# Tuning an antibody Fv against a DUF1508 protein

The starting design is an antibody Fv modelled against a DUF1508 domain-containing protein from Micromonosporaceae, with both variable domains resting on the target.

Target: MRYQFHRTRGGQVIWRLVGLNNRILGVSPGSFAGVQAAAEAVQNVRDRASAGSVAVARDATRRWRWSIVDAEFGVLAVASHGYELRITCEAAVQRFMESATSAVIDETLGRRGRFWRPTAE

Starting design: VH: EVQLVESGGGLVQPGGSLRLSCAASGFTIKNDYMNWVRQAPGKGLEWVGQIETYIYDYTTHYAESVKGRFTISRDDSKNSLYLQMNSLKTEDTAVYYCARYPVFTPVQELYWGQGTTVTVSS VL: DIVMTQTPLSLSVTPGQPASISCKSSQSLLDDVGVNWLNWVLQKPGQSPQRLIYEASKRDSGVPDRFSGSGSGTDFTLKISRVEAEDVGVYYCMQNSYLFTFGQGTKLEIK

This is the structural model for those sequences.
Amino acid sequence: MRYQFHRTRGGQVIWRLVGLNNRILGVSPGSFAGVQAAAEAVQNVRDRASAGSVAVARDATRRWRWSIVDAEFGVLAVASHGYELRITCEAAVQRFMESATSAVIDETLGRRGRFWRPTAE
Amino acid sequence: EVQLVESGGGLVQPGGSLRLSCAASGFTIKNDYMNWVRQAPGKGLEWVGQIETYIYDYTTHYAESVKGRFTISRDDSKNSLYLQMNSLKTEDTAVYYCARYPVFTPVQELYWGQGTTVTVSS
Amino acid sequence: DIVMTQTPLSLSVTPGQPASISCKSSQSLLDDVGVNWLNWVLQKPGQSPQRLIYEASKRDSGVPDRFSGSGSGTDFTLKISRVEAEDVGVYYCMQNSYLFTFGQGTKLEIK
């Protein structure tokens, strides 16, 4: 399990938590001005997501999406897509929460971007 | 105080265009699905469309009666929602409400503004 | 397109008497966990709509217990056990299962 950073078309940064086969477990709620802000957000997710408040909401097209909310920092993480069944959505957020604290930060920026490199290189 | 205030209504001829605005105050719309709902004179409520949040790239949904003619947009930095109405018809005459739909709450509900009147008449 | 059909479209009721409004949907509003995505909304004269009932049967905060909702799937009912003068307005059922659609409305008047 690893957090990956990707640059958007508008030059902002998002993070994703991905599994061993590149399955996306959860994503940032929107984007950040740069890698530093995204990395700080990931640290808050690692520190707080496992004890956060879970909301499971149905979108306008009958799909379930989860979010994790912290009393101090607001929305920490959200589902990457909508689930057809609520029980599948609830299982997905539990998998995210179980991995959030122990997941490592991937030292490379995603394939679309070349603007950030790990300092340990 | 939490408020949604619509503006930009008026009289327009069939085939014309009009842009409505909705300004939110007392809360931030960034994490809310935003909706337009209308009510023709002496008629019932009709949902017009919805715009999702930045999380999913501001995806929009429209009632069939307005699809292709109306465009919903938002500017979260200005805490505002917009409705661009093109190719207006007399049946588009209505009071237009903006409505917030908080998706990250235990109970989802539409929260209504005060409305702005659009009249499409020759 | 989920079509919502209300009956009756108009009611005239003596104060203290019951009222009943039916709402039928063209598709089931019941989700995979047993929740019905059906709301009852009241628009009082000169006001914006306000929700009374959500999830078919749950009263919103501050709604008197003389209002009750029932039904599941495609058939729903709003009941007012004793109509009061303040209950005047137009009652809509609204589905939020797939996008949003409203019933035609039921105008409640006092005799």
């Amino acid at each position: 399990m690893r957090y990956q950073f990707h640059r958007t078309r508008g030059g902002q940064v998002i993070w994703r938590l991905v599994g061993l086969n590149n399955r996306i477990l959860g994503v940032s709620p929107g984007s950040f001005a740069g890698v530093q802000a995204a990395a700080e957000a990931v640290q808050n997710v690692r520190d707080r997501a496992s004890a956060g408040s879970v909301a499971v909401a149905r979108d306008a097209t009958r799909r379930w999406r989860w979010s994790i909310v912290d009393a101090e920092f607001g929305v920490l993480a959200v589902a990457s897509h909508g689930y057809e069944l609520r029980i599948t959505c609830e299982a997905a957020v539990q998998r995210f929460m179980e991995s959030a604290t122990s997941a490592v930060i991937d030292e490379t920026l995603g394939r679309r971007g070349r603007f950030w490199r790990p300092t340990a290189e | 105080e939490v408020q949604l205030v619509e503006s930009g209504g008026g009289l327009v001829q069939p085939g014309g265009s009009l842009r409505l605005s909705c300004a939110a105050s007392g809360f931030t719309i960034k994490n809310d699905y935003m909706n337009w709902v209308r009510q023709a004179p002496g008629k019932g409520l009709e949902w017009v469309g919805q715009i999702e949040t930045y999380i999913y790239d501001y995806t929009t949904h429209y009632a069939e009666s307005v699809k292709g003619r109306f465009t919903i947009s938002r500017d979260d930095s200005k805490n505002s929602l917009y409705l661009q109405m093109n190719s207006l018809k007399t049946e588009d005459t209505a009071v237009y409400y903006c409505a917030r739909y908080p998706v990250f709450t235990p109970v989802q509900e539409l929260y209504w503004g005060q409305g702005t009147t659009v009249t499409v008449s020759s | 397109d989920i079509v919502m059909t209300q009956t009756p479209l108009s009611l005239s009721v003596t104060p203290g008497q019951p009222a009943s409004i039916s709402c039928k949907s063209s598709q089931s509003l019941l989700d995979d966990v047993g929740v019905n995505w059906l709301n009852w909304v009241l628009q009082k004269p000169g006001q914006s709509p306000q929700r009374l009932i959500y999830e078919a049967s749950k009263r919103d905060s501050g709604v008197p217990d003389r209002f009750s909702g029932s039904g599941s799937g495609t058939d729903f009912t709003l009941k007012i056990s004793r109509v009061e003068a303040e209950d005047v307005g137009v009652y809509y059922c609204m589905q939020n299962s797939y996008l949003f659609t409203f019933g035609q409305g039921t105008k409640l008047e006092i005799k």

Numbering is sequential along each chain. Binder residues carry a VH or VL prefix, and unprefixed residues belong to the target.

VH covers the target's loop at P29 and G30 and the strand residues R65, S67 and V78. VL meets the stretch from R58 to W64 and reaches the helix at R86. All structures and binding effects here come from computation, not measurement. Each design is made from, and compared with, the current lead, meaning the best design so far.

## Design 1: VL W37->Y

VL W37, in CDR-L1, lies against R58 and W64. What would you expect tyrosine to do to binding, if anything?

Result: Predicted binding is far weaker, and the starting design remains the current lead.

No reliable pose emerges. Tyrosine is still aromatic, but its single ring may cover too little of the arginine and tryptophan opposite.

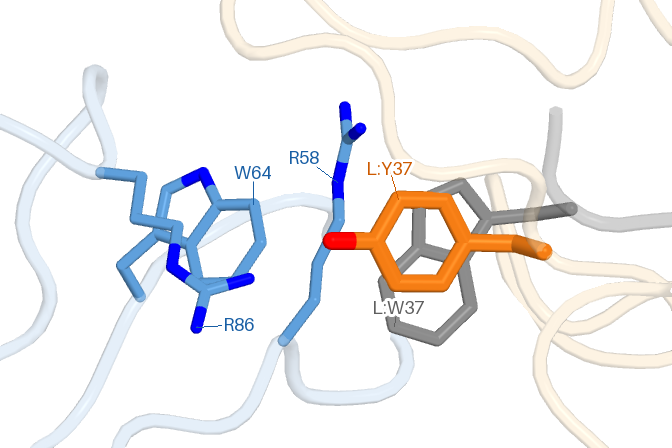
VL W37->Y, with the old side chain gray, the new one orange and target residues R58, W64 and R86 blue. Each close-up shows one of several predicted models, with close polar atoms joined by dashes; some don't hold up in repeat predictions, and the text doesn't count them.

## Design 2: VL L99->I

VL L99, in CDR-L3, touches A60, and their backbones share a hydrogen bond. How would you characterise the impact of isoleucine on the bound state?

Result: The modelled complex is greatly destabilised, so leucine stays.

The binder cannot be placed with confidence. Isoleucine branches closer to the backbone than leucine, which could disturb the close approach to A60.

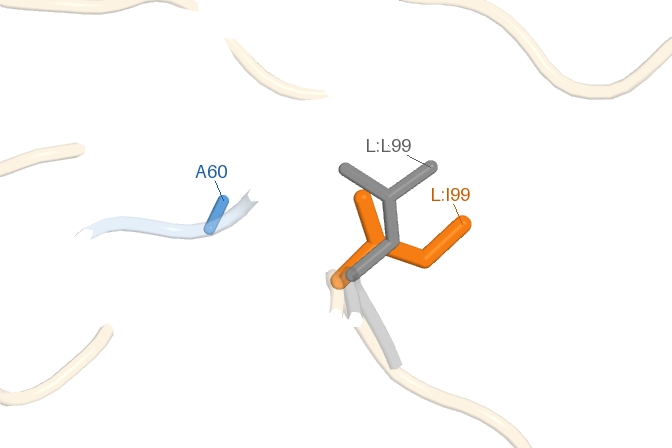
VL L99->I beside target A60, overlaid on the earlier pose.

## Design 3: VH Y33->V / VL D32->K

VH Y33, in CDR-H1, hydrogen-bonds to R65. VL D32, in CDR-L1, touches L85 and hydrogen-bonds to W64 and the R86 backbone. Does binding go down after both replacements?

Result: Yes, it is predicted to fall sharply, and neither is kept.

There is no dependable pose. Valine cannot supply tyrosine's hydrogen bond, and lysine brings positive charge toward R86. Either or both could be responsible.

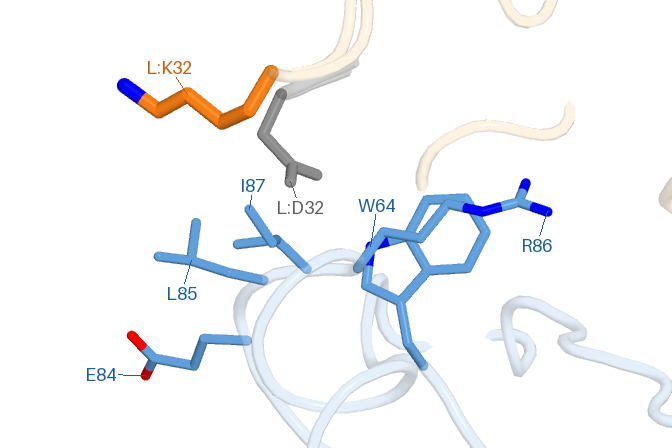
VL D32->K near target W64, L85 and R86, overlaid on the earlier pose.

## Design 4: VL D32->I

Now VL D32 changes alone. Given its hydrogen bonds to W64 and the R86 backbone, what should isoleucine do to binding?

Result: Computed binding weakens greatly, and aspartate stays.

The pose is again uncertain. Aspartate suits the exposed backbone NH groups at the start of a helix, and a hydrocarbon side chain probably leaves them without a partner.

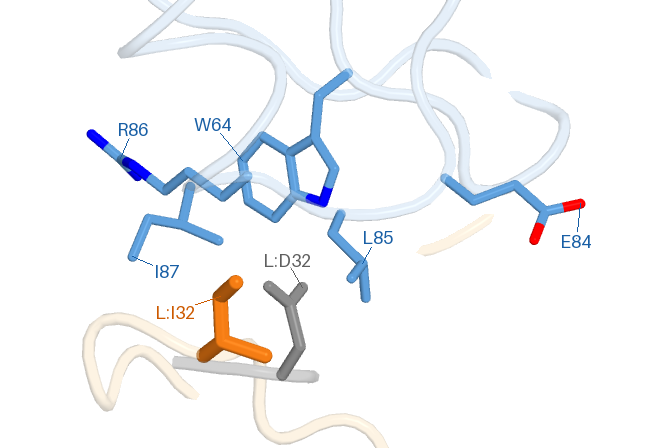
VL D32->I near target W64, L85 and R86, overlaid on the earlier pose.

## Design 5: VL V35->D

VL V35, in CDR-L1, makes no consistent contact with the target. How does aspartate here affect the bound state?

Result: The bound state is predicted to be stabilised, and this becomes the current lead.

VL D35 forms a salt bridge with R86, the likely source of the gain. The pose also shifts: VH E52 no longer sits near the like-charged D59, which may help, while VH Y33 loses its bond to R65 and VH Y54 eases off P29.

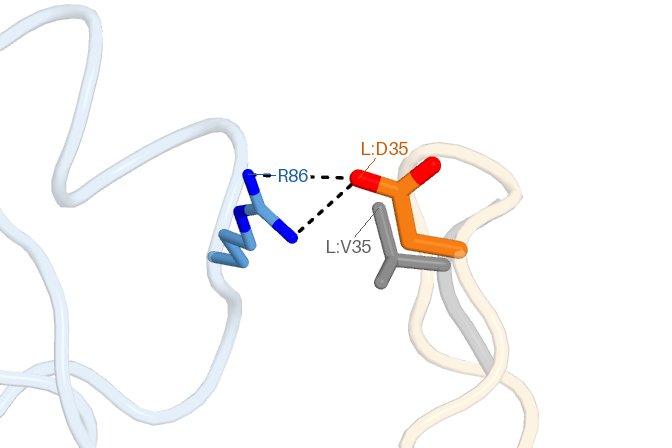
VL V35->D beside target R86, with the old binder overlaid on the new pose.

## Design 6: VH I55->Y

VH I55, in CDR-H2, rests on P29 and V78. Does binding go down with tyrosine in its place?

Result: Yes, predicted binding declines, so isoleucine is retained.

Tyrosine keeps P29 and reaches V27 and S80, but gives up V78. A long ring with a polar tip may fit this nonpolar patch less snugly.

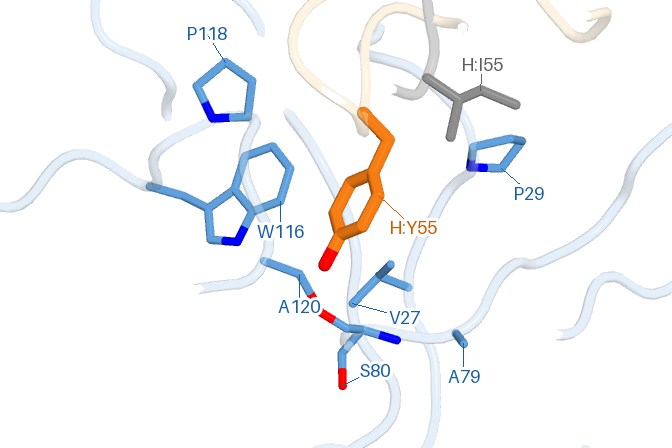
VH I55->Y among target V27, P29, S80 and W116.

## Design 7: VH Y54->F / VH T105->S

VH Y54, in CDR-H2, now only grazes P29 and G30, while VH T105, in CDR-H3, just brushes A55. What would you expect from trimming both?

Result: Binding is predicted to strengthen. Both replacements join VL D35 in the current lead.

VH F54 settles against T8, G30 and S31, whereas VH S105 still hardly meets A55. Elsewhere, VH N31 gains P29, VH Y33 regains its bond to R65, and the V78 contact passes from VH I55 to VH Y56. Losing the hydroxyl may let the ring sit closer, though this pair alone cannot assign credit.

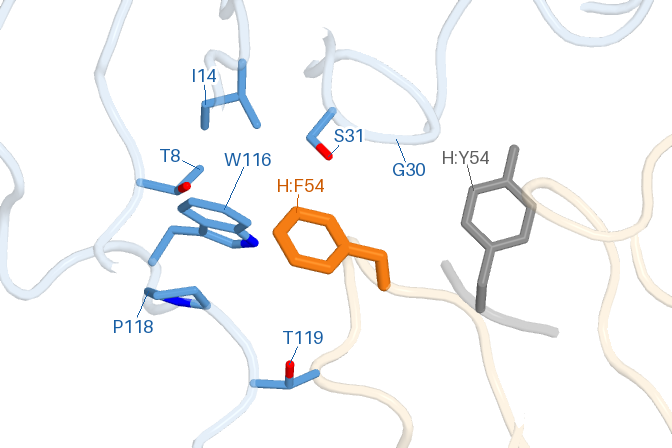
VH Y54->F near target T8, G30 and S31.

## Design 8: VH N31->R / VL D32->Y

VH N31, in CDR-H1, touches P29. VL D32 now lies against L85 and R86 and hydrogen-bonds to the backbones of R86 and I87. How does the complex respond to two larger residues?

Result: It is strongly destabilised in the prediction, and both are dropped.

No trustworthy pose is available. Losing the aspartate at the helix is a plausible cause, as in design 4, but the arginine may contribute.

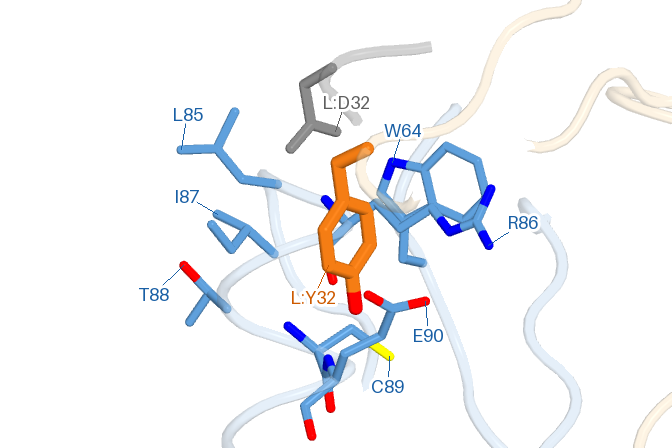
VL D32->Y near target L85, R86 and I87, overlaid on the earlier pose.

## Design 9: VH F54->L / VH I55->Q

VH F54 contacts T8, G30 and S31, and VH I55 now nestles among I14, V27, P29 and W116. Does binding drop when both change?

Result: Yes, computed binding drops steeply, and the current lead stands.

Leucine merely skims G30, S31 and P118, and glutamine touches V27 and V78. VH Y56 also loses V78, and VH F104 loses R65. Removing a flat ring and putting an amide in a hydrophobic patch could each be costly.

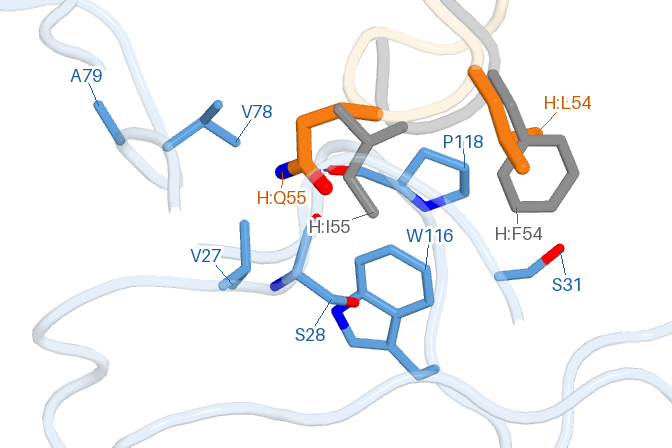
VH F54->L / VH I55->Q near target V27, S31, V78 and P118.

## Design 10: VH I55->L / VL L30->Q

VH I55 occupies that same patch, while VL L30, in CDR-L1, has no lasting target contact. What might these replacements do to binding?

Result: Modelled binding is much weaker, so neither carries forward.

VH L55 keeps V27 and W116 but trades I14 and P29 for V78. VH N31 loses P29, VH F54 loses T8 and VH Y56 loses V78, although VH D57 gains P118. Isoleucine's shape may seat the whole loop. VL Q30 stays off the target, but could alter CDR-L1 from within.

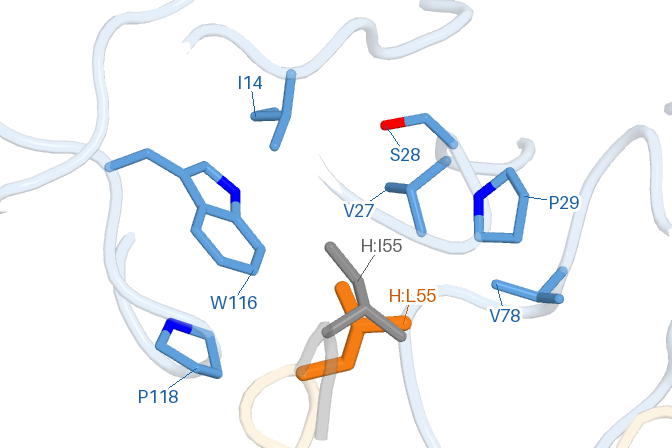
VH I55->L among target I14, V27, P29, V78 and W116.

## Design 11: VH S105->T

VH S105 makes only glancing contact with A55. What is the impact on the bound state of restoring threonine?

Result: Predicted stability is about the same, and serine stays.

Threonine brushes A55 and V56, and VH F104 loses R65 without evident cost. This points to VH Y54->F as the useful half of design 7.

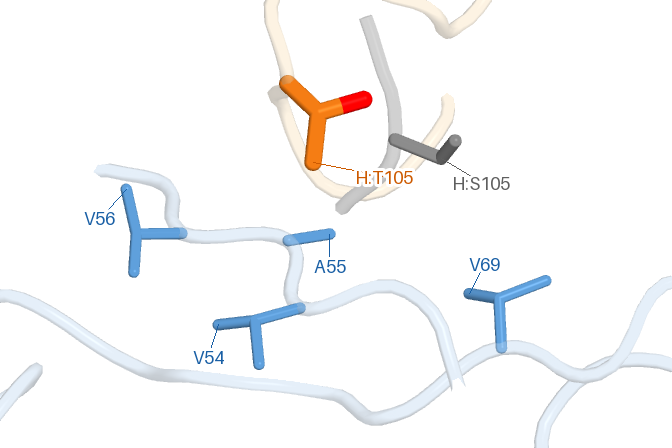
VH S105->T beside target A55 and V56.

## Design 12: VL Y98->L / VL L99->M

In CDR-L3, VL Y98 rests on A60 and R62 and hydrogen-bonds to the A60 backbone. VL L99 also touches A60. Does binding go down with this pair?

Result: No, it is predicted to stay roughly level, and the current lead is unchanged.

Both new residues preserve the packing. The hydrogen bond disappears, perhaps offset by VH F104 and VH S105 settling onto A55. Unlike the isoleucine of design 2, methionine has no branch near the backbone, which may explain why it is tolerated here.

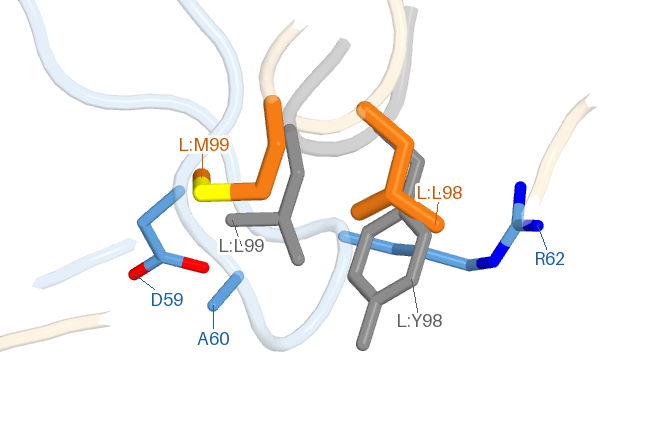
VL Y98->L / VL L99->M beside target D59, A60 and R62.

## Design 13: VH Y56->F

VH Y56, in CDR-H2, lies against R65 and V78 and hydrogen-bonds to the A79 backbone. What would you expect from removing its hydroxyl?

Result: Predicted binding weakens greatly, so tyrosine remains.

Phenylalanine keeps R65 but loses V78 and the bond to A79. The hydroxyl probably anchors this ring, whereas at VH position 54 it had no such partner when it was removed.

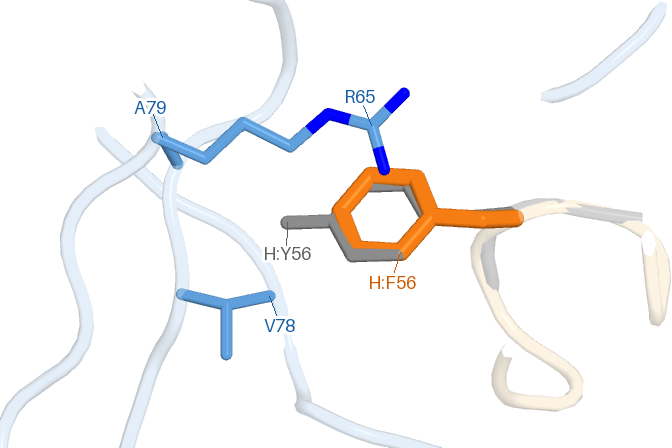
VH Y56->F beside target R65, V78 and A79.

## Design 14: VH Y56->V / VL D35->Q

VH Y56 engages R65, V78 and A79, and VL D35 pairs with R86. How would you characterise the effect of replacing both?

Result: The computed complex is heavily destabilised, and neither is adopted.

The pose is too uncertain to read. Valine lacks the ring and hydroxyl, and glutamine lacks the charge, so designs 5 and 13 suggest that both losses matter.

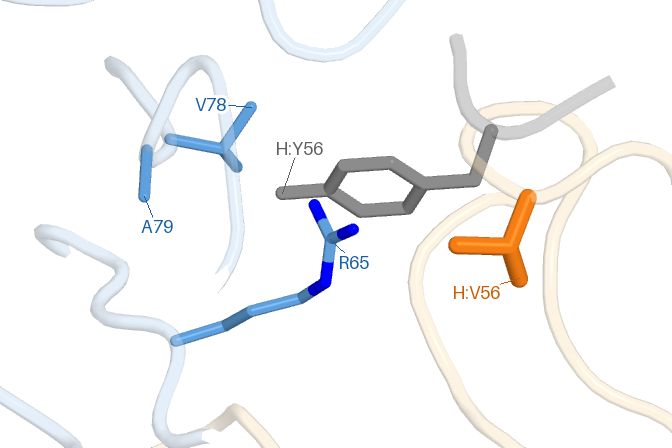
VH Y56->V beside target R65, V78 and A79.

## What this target wants

The best overall is design 7, which carries VH Y54->F / VH T105->S / VL V35->D. It has a confidently modelled interface and is predicted to bind far better than the start.

Final design: VH: EVQLVESGGGLVQPGGSLRLSCAASGFTIKNDYMNWVRQAPGKGLEWVGQIETFIYDYTTHYAESVKGRFTISRDDSKNSLYLQMNSLKTEDTAVYYCARYPVFSPVQELYWGQGTTVTVSS VL: DIVMTQTPLSLSVTPGQPASISCKSSQSLLDDVGDNWLNWVLQKPGQSPQRLIYEASKRDSGVPDRFSGSGSGTDFTLKISRVEAEDVGVYYCMQNSYLFTFGQGTKLEIK

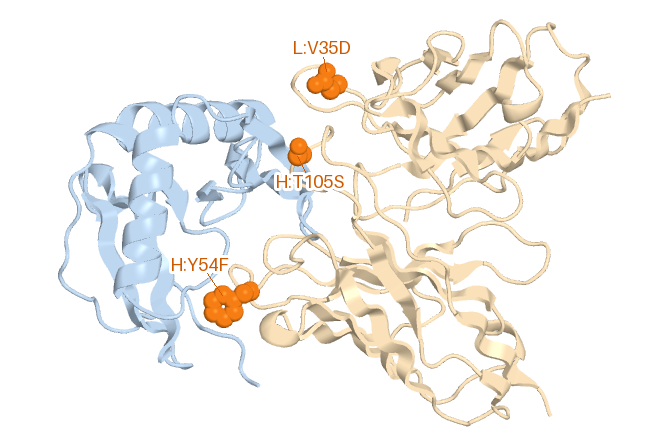
The final complex, with the target pale blue, the binder pale orange and side chains that differ from the start as orange spheres.

On VL, the predictions favor an acidic CDR-L1 facing the target's helix, with VL D32 accepting backbone hydrogen bonds and VL D35 pairing with R86. They also favor the broad ring of VL W37 against W64.

On VH, they favor phenylalanine at 54 against T8, G30 and S31, isoleucine at 55 in the hydrophobic patch around V27, and tyrosine at 56 bonding to the A79 backbone. There is some latitude elsewhere: serine or threonine serves at VH 105, and leucine with methionine at VL 98 and 99.

The predictions argue against replacing VL D32, shrinking VL W37, putting isoleucine at VL 99, enlarging VH I55 to tyrosine, or stripping the hydroxyl from VH Y56.